Engineer: The target is large ribosomal subunit protein bL21c from Cyanidium caldarium: MTNYAIVKASGRQLWFEPGKYYNINYVHANPGDKIIFYKVLLLKNTNSLLIGKPFVEKVEVHATILQHLKDKKITVFKMQAKKGTKKKKGYKTVLTKIKINCIHNHKK

The starting nanobody, numbered sequentially along its chain, is: AVQLQASGGGFVQPGGSLRLSCAASGFSVQSIGNNWFRQAPGKEREFVSEIREISGLITYADSVKGRFTISRDNSKNTVYLQMNSLRAEDTATYYCAKPDDWIYVVGKYDYWGQGTQVTVSS

Predicted complex (target, then binder):
């Protein structure tokens, strides 16, 4: 029912809906900065579904960076237990909170 | 690592034409999106043109609309800036730049080429 886009970012596929907030892998930018996801794999509108070959042309997802977060719940050190590096150093994954502003479709 | 190489600058009379090239090496199939900027001596760097890699969207600064054309040749990983009807105020060092390969932070470019000089004088 809701419009959405699936984008390829950082080797992952991310499902974005306009007006929603997401925590994604760190983006080297400041809060307030505008960002654009241009590798759109799929766009779903109420009446249509566009599937990329591999990317949907003329479609972009626009977002705004809100803040950077340390994520206490998302740790990767379990796979590094034989090294003990992550849990010994107390490193946390840095995430970037974004708001999806809109999905622009520039086709005619 | 991605490297950008700008070329094609030179001396030209007013009303003349030049074609700048920005070749990318260190290749990524995702990533030939490029911007052209220019900087005249004593002035701040200014935006000239942008082509967004996958969406194909193209933007020009108002000062160059109708005179400059940006295009891309994917087979050569090269972006071109065709500059026609050149004026003395177009004299500047021209730079190409491109954002990171997975996300575009508006106004930020992670890779910069060395500049190529364009001089428009009689």
């Amino acid at each position: 029912m809701t419009n959405y886009a699936i984008v390829k970012a950082s080797g992952r596929q991310l499902w974005f809906e306009p007006g929603k907030y997401y925590n994604i892998n760190y983006v080297h930018a400041n809060p307030g900065d505008k960002i654009i996801f241009y590798k759109v794999l799929l766009l779903k509108n109420t009446n249509s579904l566009l599937i990329g070959k591999p990317f949907v042309e003329k479609v972009e997802v626009h977002a705004t960076i809100l803040q950077h977060l340390k994520d206490k719940k998302i740790t990767v050190f379990k796979m590094q237990a034989k090294k003990g590096t992550k849990k010994k150093k107390g490193y946390k994954t840095v995430l970037t909170k974004i708001k999806i502003n809109c999905i622009h479709n520039h086709k005619k | 690592a991605v490297q950008l190489q700008a070329s094609g600058g030179g001396f030209v009379q007013p009303g003349g034409s030049l074609r700048l090239s920005c070749a990318a090496s260190g290749f990524s199939v995702q990533s030939i999106g490029n911007n052209w900027f220019r900087q005249a001596p004593g002035k701040e760097r200014e935006f000239v043109s942008e082509i967004r890699e996958i969406s194909g969207l193209i933007t020009y600064a108002d000062s160059v609309k109708g005179r400059f054309t940006i295009s891309r040749d994917n087979s050569k990983n090269t972006v071109y800036l065709q500059m026609n009807s050149l004026r003395a105020e177009d004299t500047a060092t021209y730079y190409c730049a491109k954002p990171d390969d997975w996300i575009y932070v508006v106004g930020k470019y992670d890779y910069w080429g060395q500049g190529t000089q364009v001089t428009v004088s009689s």

Structures and binding outcomes here are computed predictions, not measurements.

The first variant is L57→E/D100→P. In the binder, L57 of CDR2 rests against target H106, and D100 of CDR3 makes a backbone hydrogen bond to target Y38. What happens?

Analyst: Predicted binding is weaker, with no reliable pose. Glutamate may spoil the packing or proline may distort CDR3, but their effects cannot be separated.

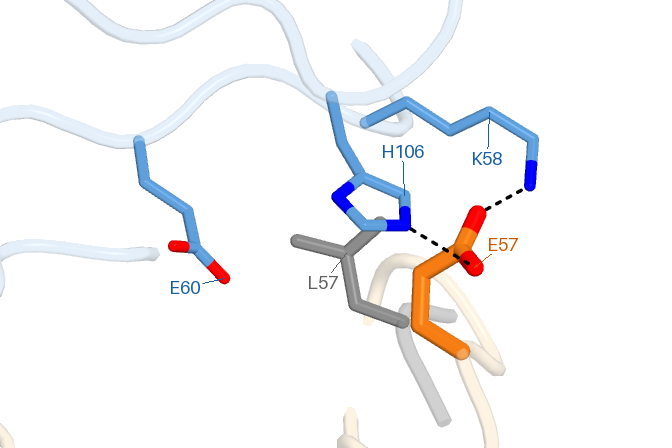
L57→E near target K58, E60 and H106, with the old side chain gray, the new one orange and target residues blue. Here and below, any dashes link polar atoms that lie close in one sampled model; only those that persist from model to model count as bonds in the text.

Engineer: What about V106→E? This CDR3 valine pairs its backbone with target K34 and lies against K34 and I36.

Analyst: The modelled interaction gets weaker, and the binder's placement is uncertain. Valine favors extended backbones and probably suits this target strand better than glutamate, despite the nearby lysine.

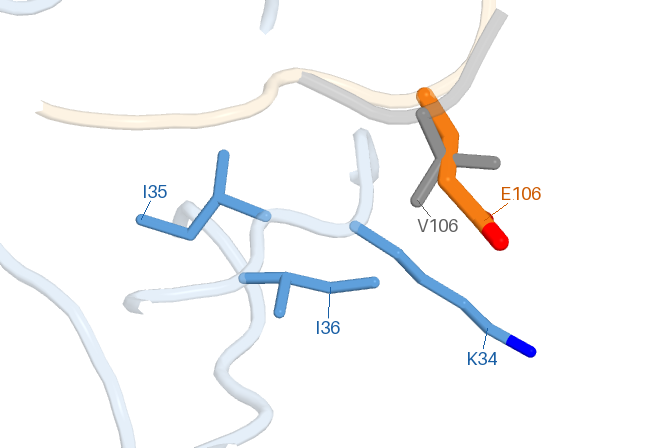
V106→E beside target K34, I35 and I36.

Engineer: Next is I103→A/Y104→V in CDR3. I103 touches target V27, I35 and F37, while Y104 meets target I36 through packing and a backbone hydrogen bond.

Analyst: It is inferior by the score and yields no dependable pose. Shrinking both side chains plausibly leaves a hydrophobic surface poorly covered.

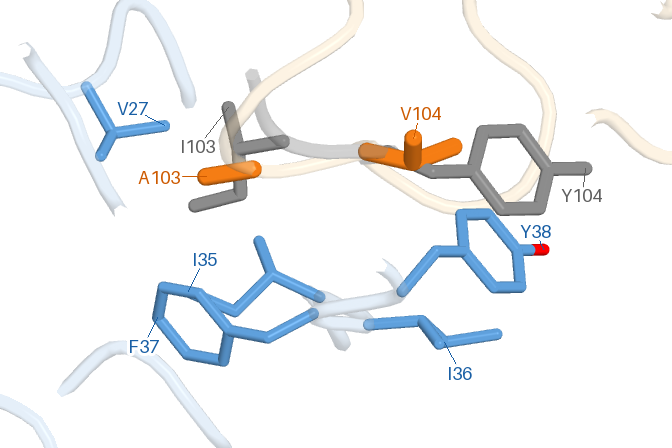
I103→A/Y104→V with target V27, I35, I36, F37 and Y38.

Engineer: D101→K reverses a CDR3 charge. The aspartate makes backbone hydrogen bonds to target Y38 and K39. How does it fare?

Analyst: Predicted binding is essentially unchanged, so the starting design remains the parent. K101 keeps only the Y38 bond, while binder S55 gains a backbone bond with target K58. Bonding through the backbone may explain why either charge is tolerated.

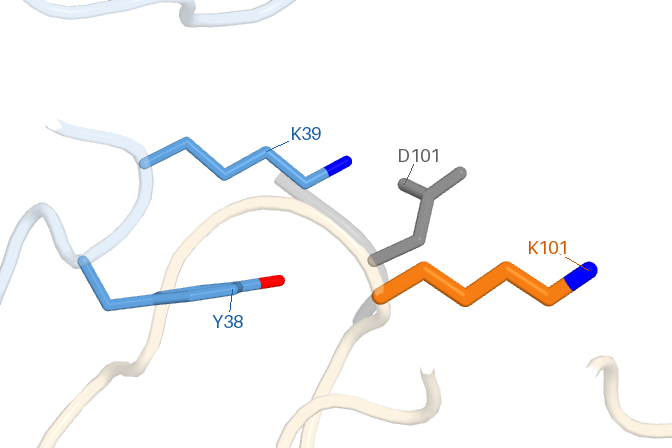
D101→K next to target Y38 and K39.

Engineer: And Y104→R/V105→L? Y104 lies along target I36, and its CDR3 neighbor V105 contacts target A29 and I35.

Analyst: Predicted affinity is lower, and no trustworthy pose emerges. Arginine may be a poor replacement for the aromatic ring, though the bulkier leucine could also contribute.

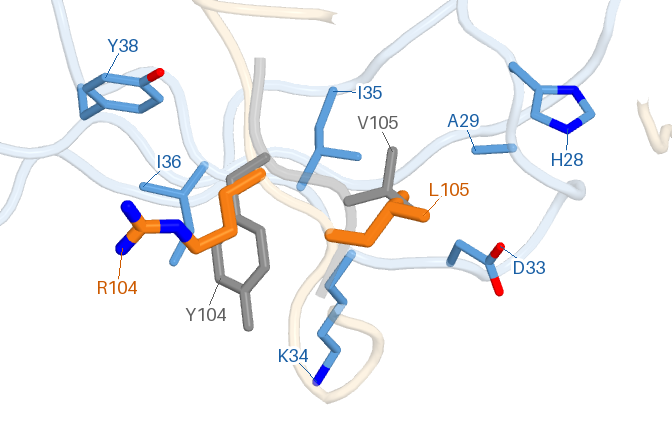
Y104→R/V105→L among target A29, I35, I36 and Y38.

Engineer: W102→D replaces a CDR3 tryptophan that sits against target A9 and S10. What follows?

Analyst: Predicted binding is stronger, and this variant becomes the parent. D102 hydrogen-bonds to the backbone of target S10 and packs against target K39, forming a salt bridge. Binder I103 trades target V27 for A9, and binder D101 loses its bond to K39. A site offering a lysine and an available backbone group seems to suit a carboxylate better than a large ring.

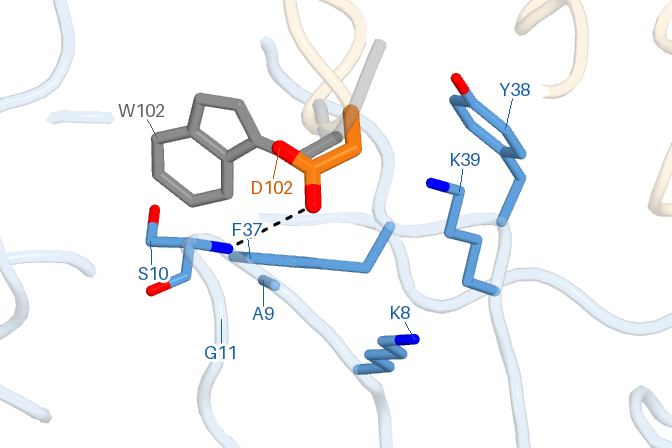
W102→D with target A9, S10 and K39.

Engineer: On that parent comes R52→A/I103→R. R52 in CDR2 forms a salt bridge with target E60, and I103 now contacts target A9, I35 and F37.

Analyst: Predicted binding is greatly reduced, with no credible pose. Alanine cannot keep the salt bridge, and arginine would bring charge into a hydrophobic patch. Either or both could be responsible.

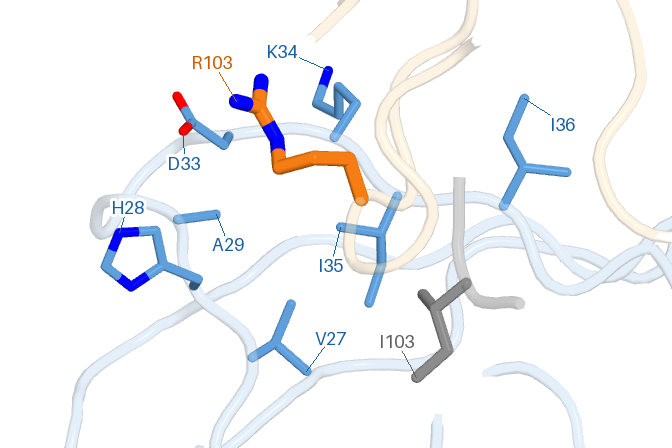
I103→R, laid onto the parent's pose, near target V27, I35 and I36.

Engineer: How about V29→D/D101→G? V29 in CDR1 has no consistent target contact, and D101 has its backbone bond to target Y38.

Analyst: This pair is superior by the score and is carried forward. D29 forms a salt bridge with target K39, while G101 preserves the backbone bond. The added attraction may help, as may glycine's conformational freedom, but neither is tested alone.

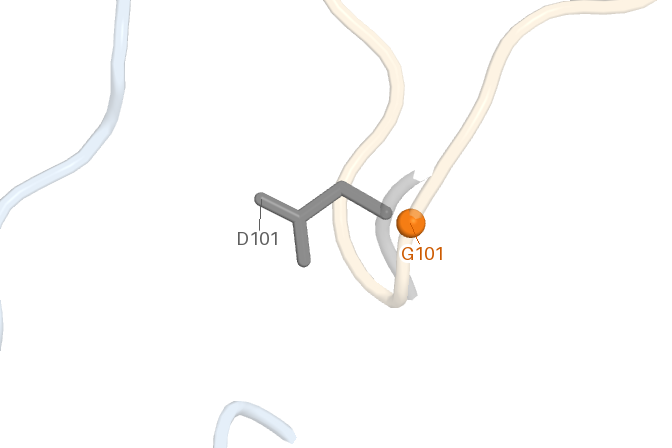
D101→G, with no target residue close enough to be drawn.

Engineer: Now Y104→V comes by itself. In this parent, the tyrosine pairs its backbone with target I36 and touches both I36 and Y38.

Analyst: Predicted affinity is lower. Valine retains the backbone bond and the Y38 contact but stops packing against I36, suggesting it is too small to span both.

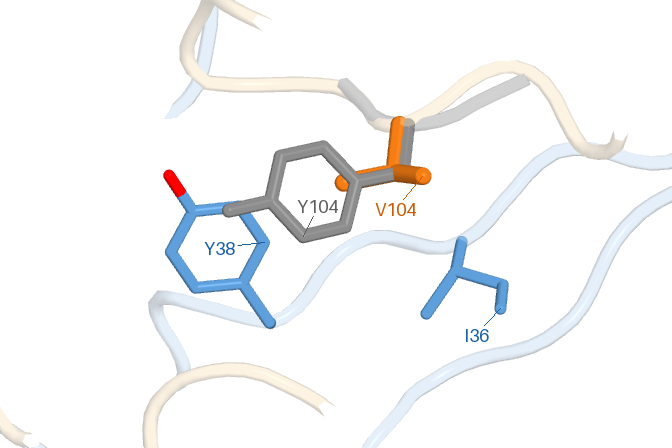
Y104→V beside target I36 and Y38.

Engineer: What does S55→Y do? This CDR2 serine sits against target E60, hydrogen-bonds to it, and shares a backbone bond with target K58.

Analyst: The modelled interaction gets weaker. Tyrosine touches target Y38, K58 and E60 but loses both hydrogen bonds. Binder I32 gains a contact, while binder R52, E53 and I54 each lose some packing. The ring probably unsettles a close polar fit.

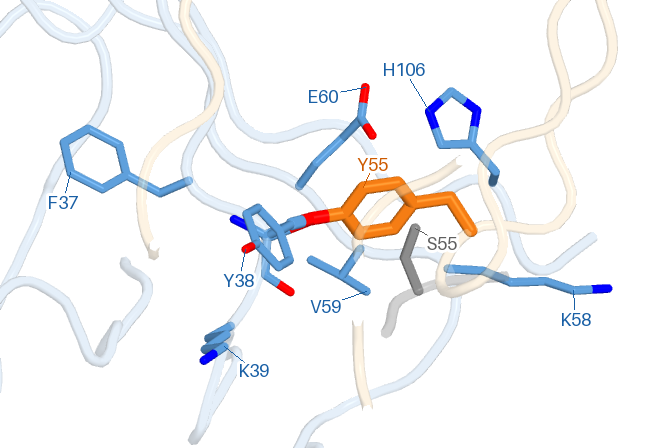
S55→Y among target Y38, K58 and E60.

Engineer: Next is I32→F/E53→F. I32 in CDR1 makes no persistent contact, while E53 in CDR2 leans on target Y38.

Analyst: Predicted binding is improved, making this the parent. F32 now packs against Y38, whereas F53 has no stable partner, and binder L57 loses contact with target E60. Aromatic packing by F32 is a plausible reason, although removing a negative charge near E60 could matter too.

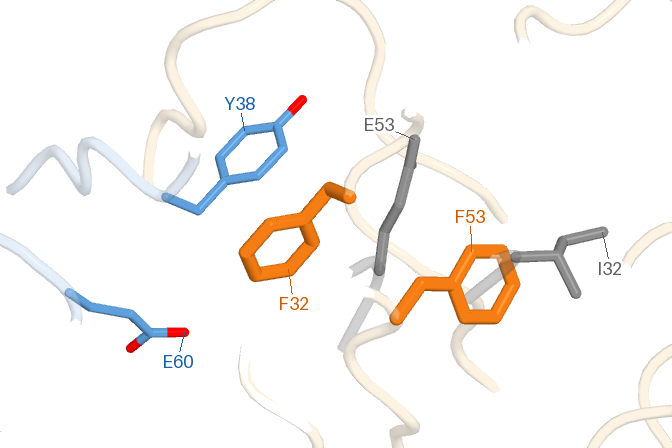
I32→F/E53→F near target Y38 and E60, with the old binder laid onto the new pose.

Engineer: V105→D puts a charge where valine touches target A29 and I35. What is the result?

Analyst: It is about level by the score, so the parent stays. D105 sits against the like-charged target D33, while binder K108 exchanges its bond to the target H28 backbone for a salt bridge with D33. That bridge and added contacts from binder F32 and I103 may offset the repulsion.

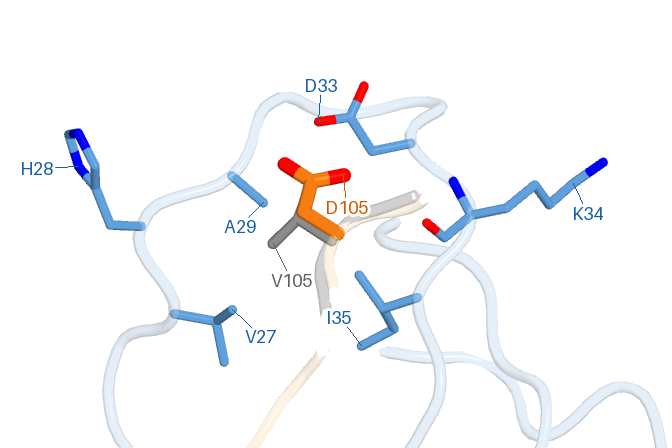
V105→D with target A29, D33 and I35.

Engineer: And I54→L/V105→N? I54 in CDR2 rests on target Y38 and F55, and V105 on target A29 and I35.

Analyst: Predicted affinity is about the same, and neither substitution is kept. L54 retains both aromatic partners and adds a backbone bond with target K58. N105 touches I35 and hydrogen-bonds to target D33. Lost contacts at binder L57 and K108 may cancel those gains.

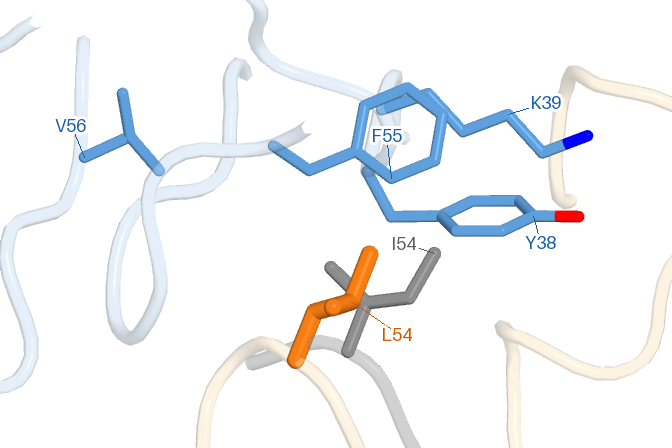
I54→L beside target Y38 and F55.

Engineer: F32→L/I54→R changes two residues that contact target Y38, with I54 also reaching target F55. How does it compare?

Analyst: Predicted binding is much weaker. L32 no longer holds Y38, while R54 keeps its packing and adds a salt bridge to target E57 and a backbone bond with target K58. Losing the ring at 32 may outweigh these additions, but a cost from arginine cannot be excluded.

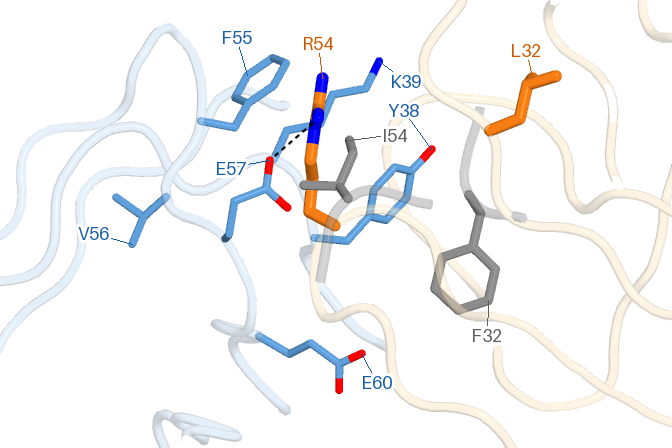
F32→L/I54→R with target Y38, F55 and E57.

Engineer: Consider S55→T/D102→E. S55 touches target K58 and hydrogen-bonds to target E60, and D102 engages target A9, S10 and K39.

Analyst: Predicted binding is effectively unchanged, and the parent stands. Threonine reproduces the serine's contacts. Glutamate keeps the aspartate's and also reaches target K8 and the G11 backbone. Preserving the hydroxyl and the negative charge appears sufficient.

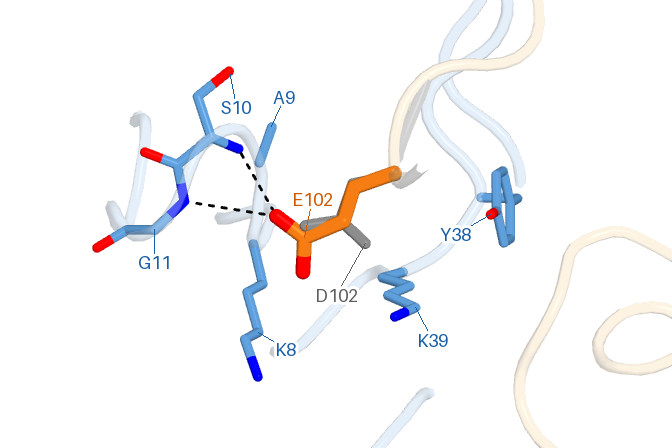
D102→E near target K8, A9, S10, G11 and K39.

Engineer: What about G101→L/K108→P in CDR3? G101 bonds through its backbone to target Y38, and K108 hydrogen-bonds to the backbone of target H28.

Analyst: The variant is far inferior by the score, and its pose is unresolved. Replacing flexible glycine while adding rigid proline may disrupt the loop's shape, and proline lacks lysine's hydrogen-bond donors.

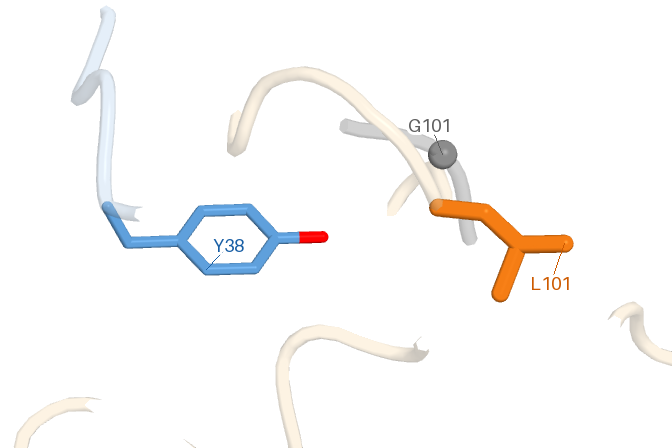
G101→L next to target Y38.

Engineer: F32→Y adds a hydroxyl to the ring that lies against target Y38. Does it matter?

Analyst: The modelled interaction stays about as strong, so F32 remains. Tyrosine keeps the packing and adds a backbone hydrogen bond to Y38, suggesting that either ring serves here.

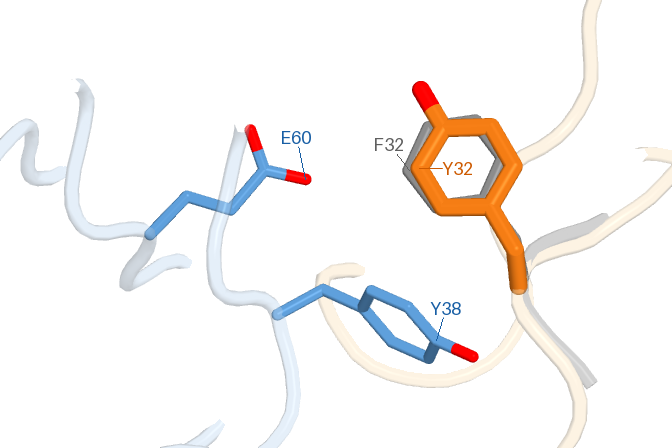
F32→Y with target Y38 and E60.

Engineer: And Y104→M? The tyrosine still spans target I36 and Y38, with its backbone paired to I36.

Analyst: Predicted affinity is much lower. Methionine keeps both interactions with I36 but loses Y38, and binder D102 stops packing against target A9 and K39. New contacts from binder G56 and L57 apparently do not compensate. As with valine, covering only part of the tyrosine's footprint seems inadequate.

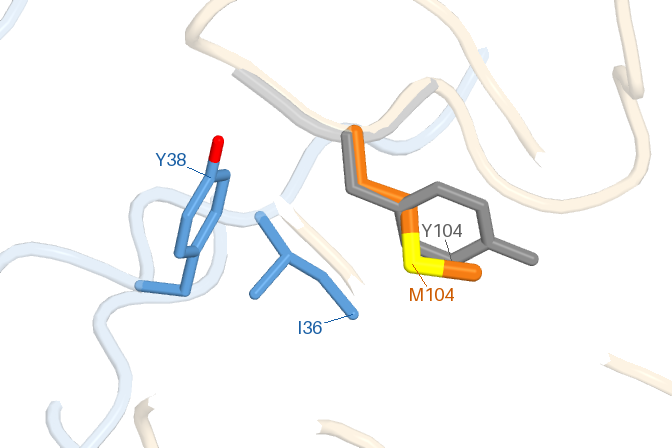
Y104→M beside target I36 and Y38.

Engineer: Which design ranks highest overall?

Analyst: The one carrying V29→D/I32→F/E53→F/D101→G/W102→D. Its predicted binding is far stronger than the starting design's, and its interface is modelled with confidence.

Its sequence is: AVQLQASGGGFVQPGGSLRLSCAASGFSDQSFGNNWFRQAPGKEREFVSEIRFISGLITYADSVKGRFTISRDNSKNTVYLQMNSLRAEDTATYYCAKPDGDIYVVGKYDYWGQGTQVTVSS

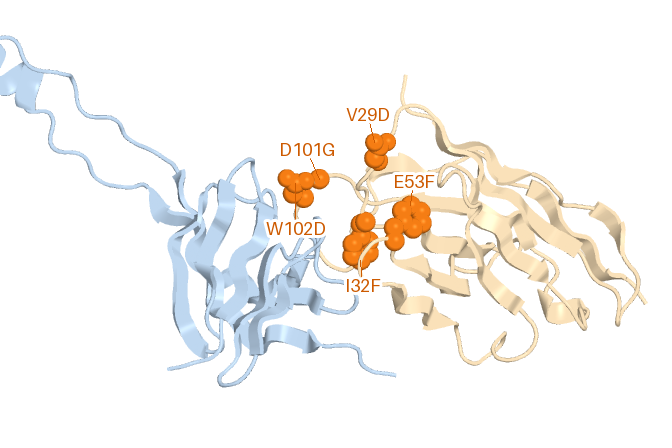
The whole final complex, with the target pale blue, the binder pale orange and side chains that differ from the start as orange spheres.

Engineer: What does this target want from a binder?

Analyst: The predictions favor a CDR3 that pairs its backbone with target K34 and I36 and covers the surrounding surface, using hydrophobic I103 and V106 and a tyrosine at 104 broad enough to reach both target I36 and Y38. They also favor an acidic residue at binder 102, facing target K39 and the S10 backbone.

Around target Y38 and F55, they favor phenylalanine or tyrosine at binder 32 and isoleucine or leucine at 54. Target E60 is met by binder R52 and a small hydroxyl residue at 55. Binder D29 and G101 are supported only as a pair, and the D29 salt bridge is not among the final contacts. Binder 105 tolerates polar side chains.

The predictions disfavor valine or methionine at binder 104, glutamate at 106 and tyrosine at 55. On the less certain evidence of paired substitutions, they also argue against shrinking or charging 103, losing the ring at 32, and placing proline at 100 or 108.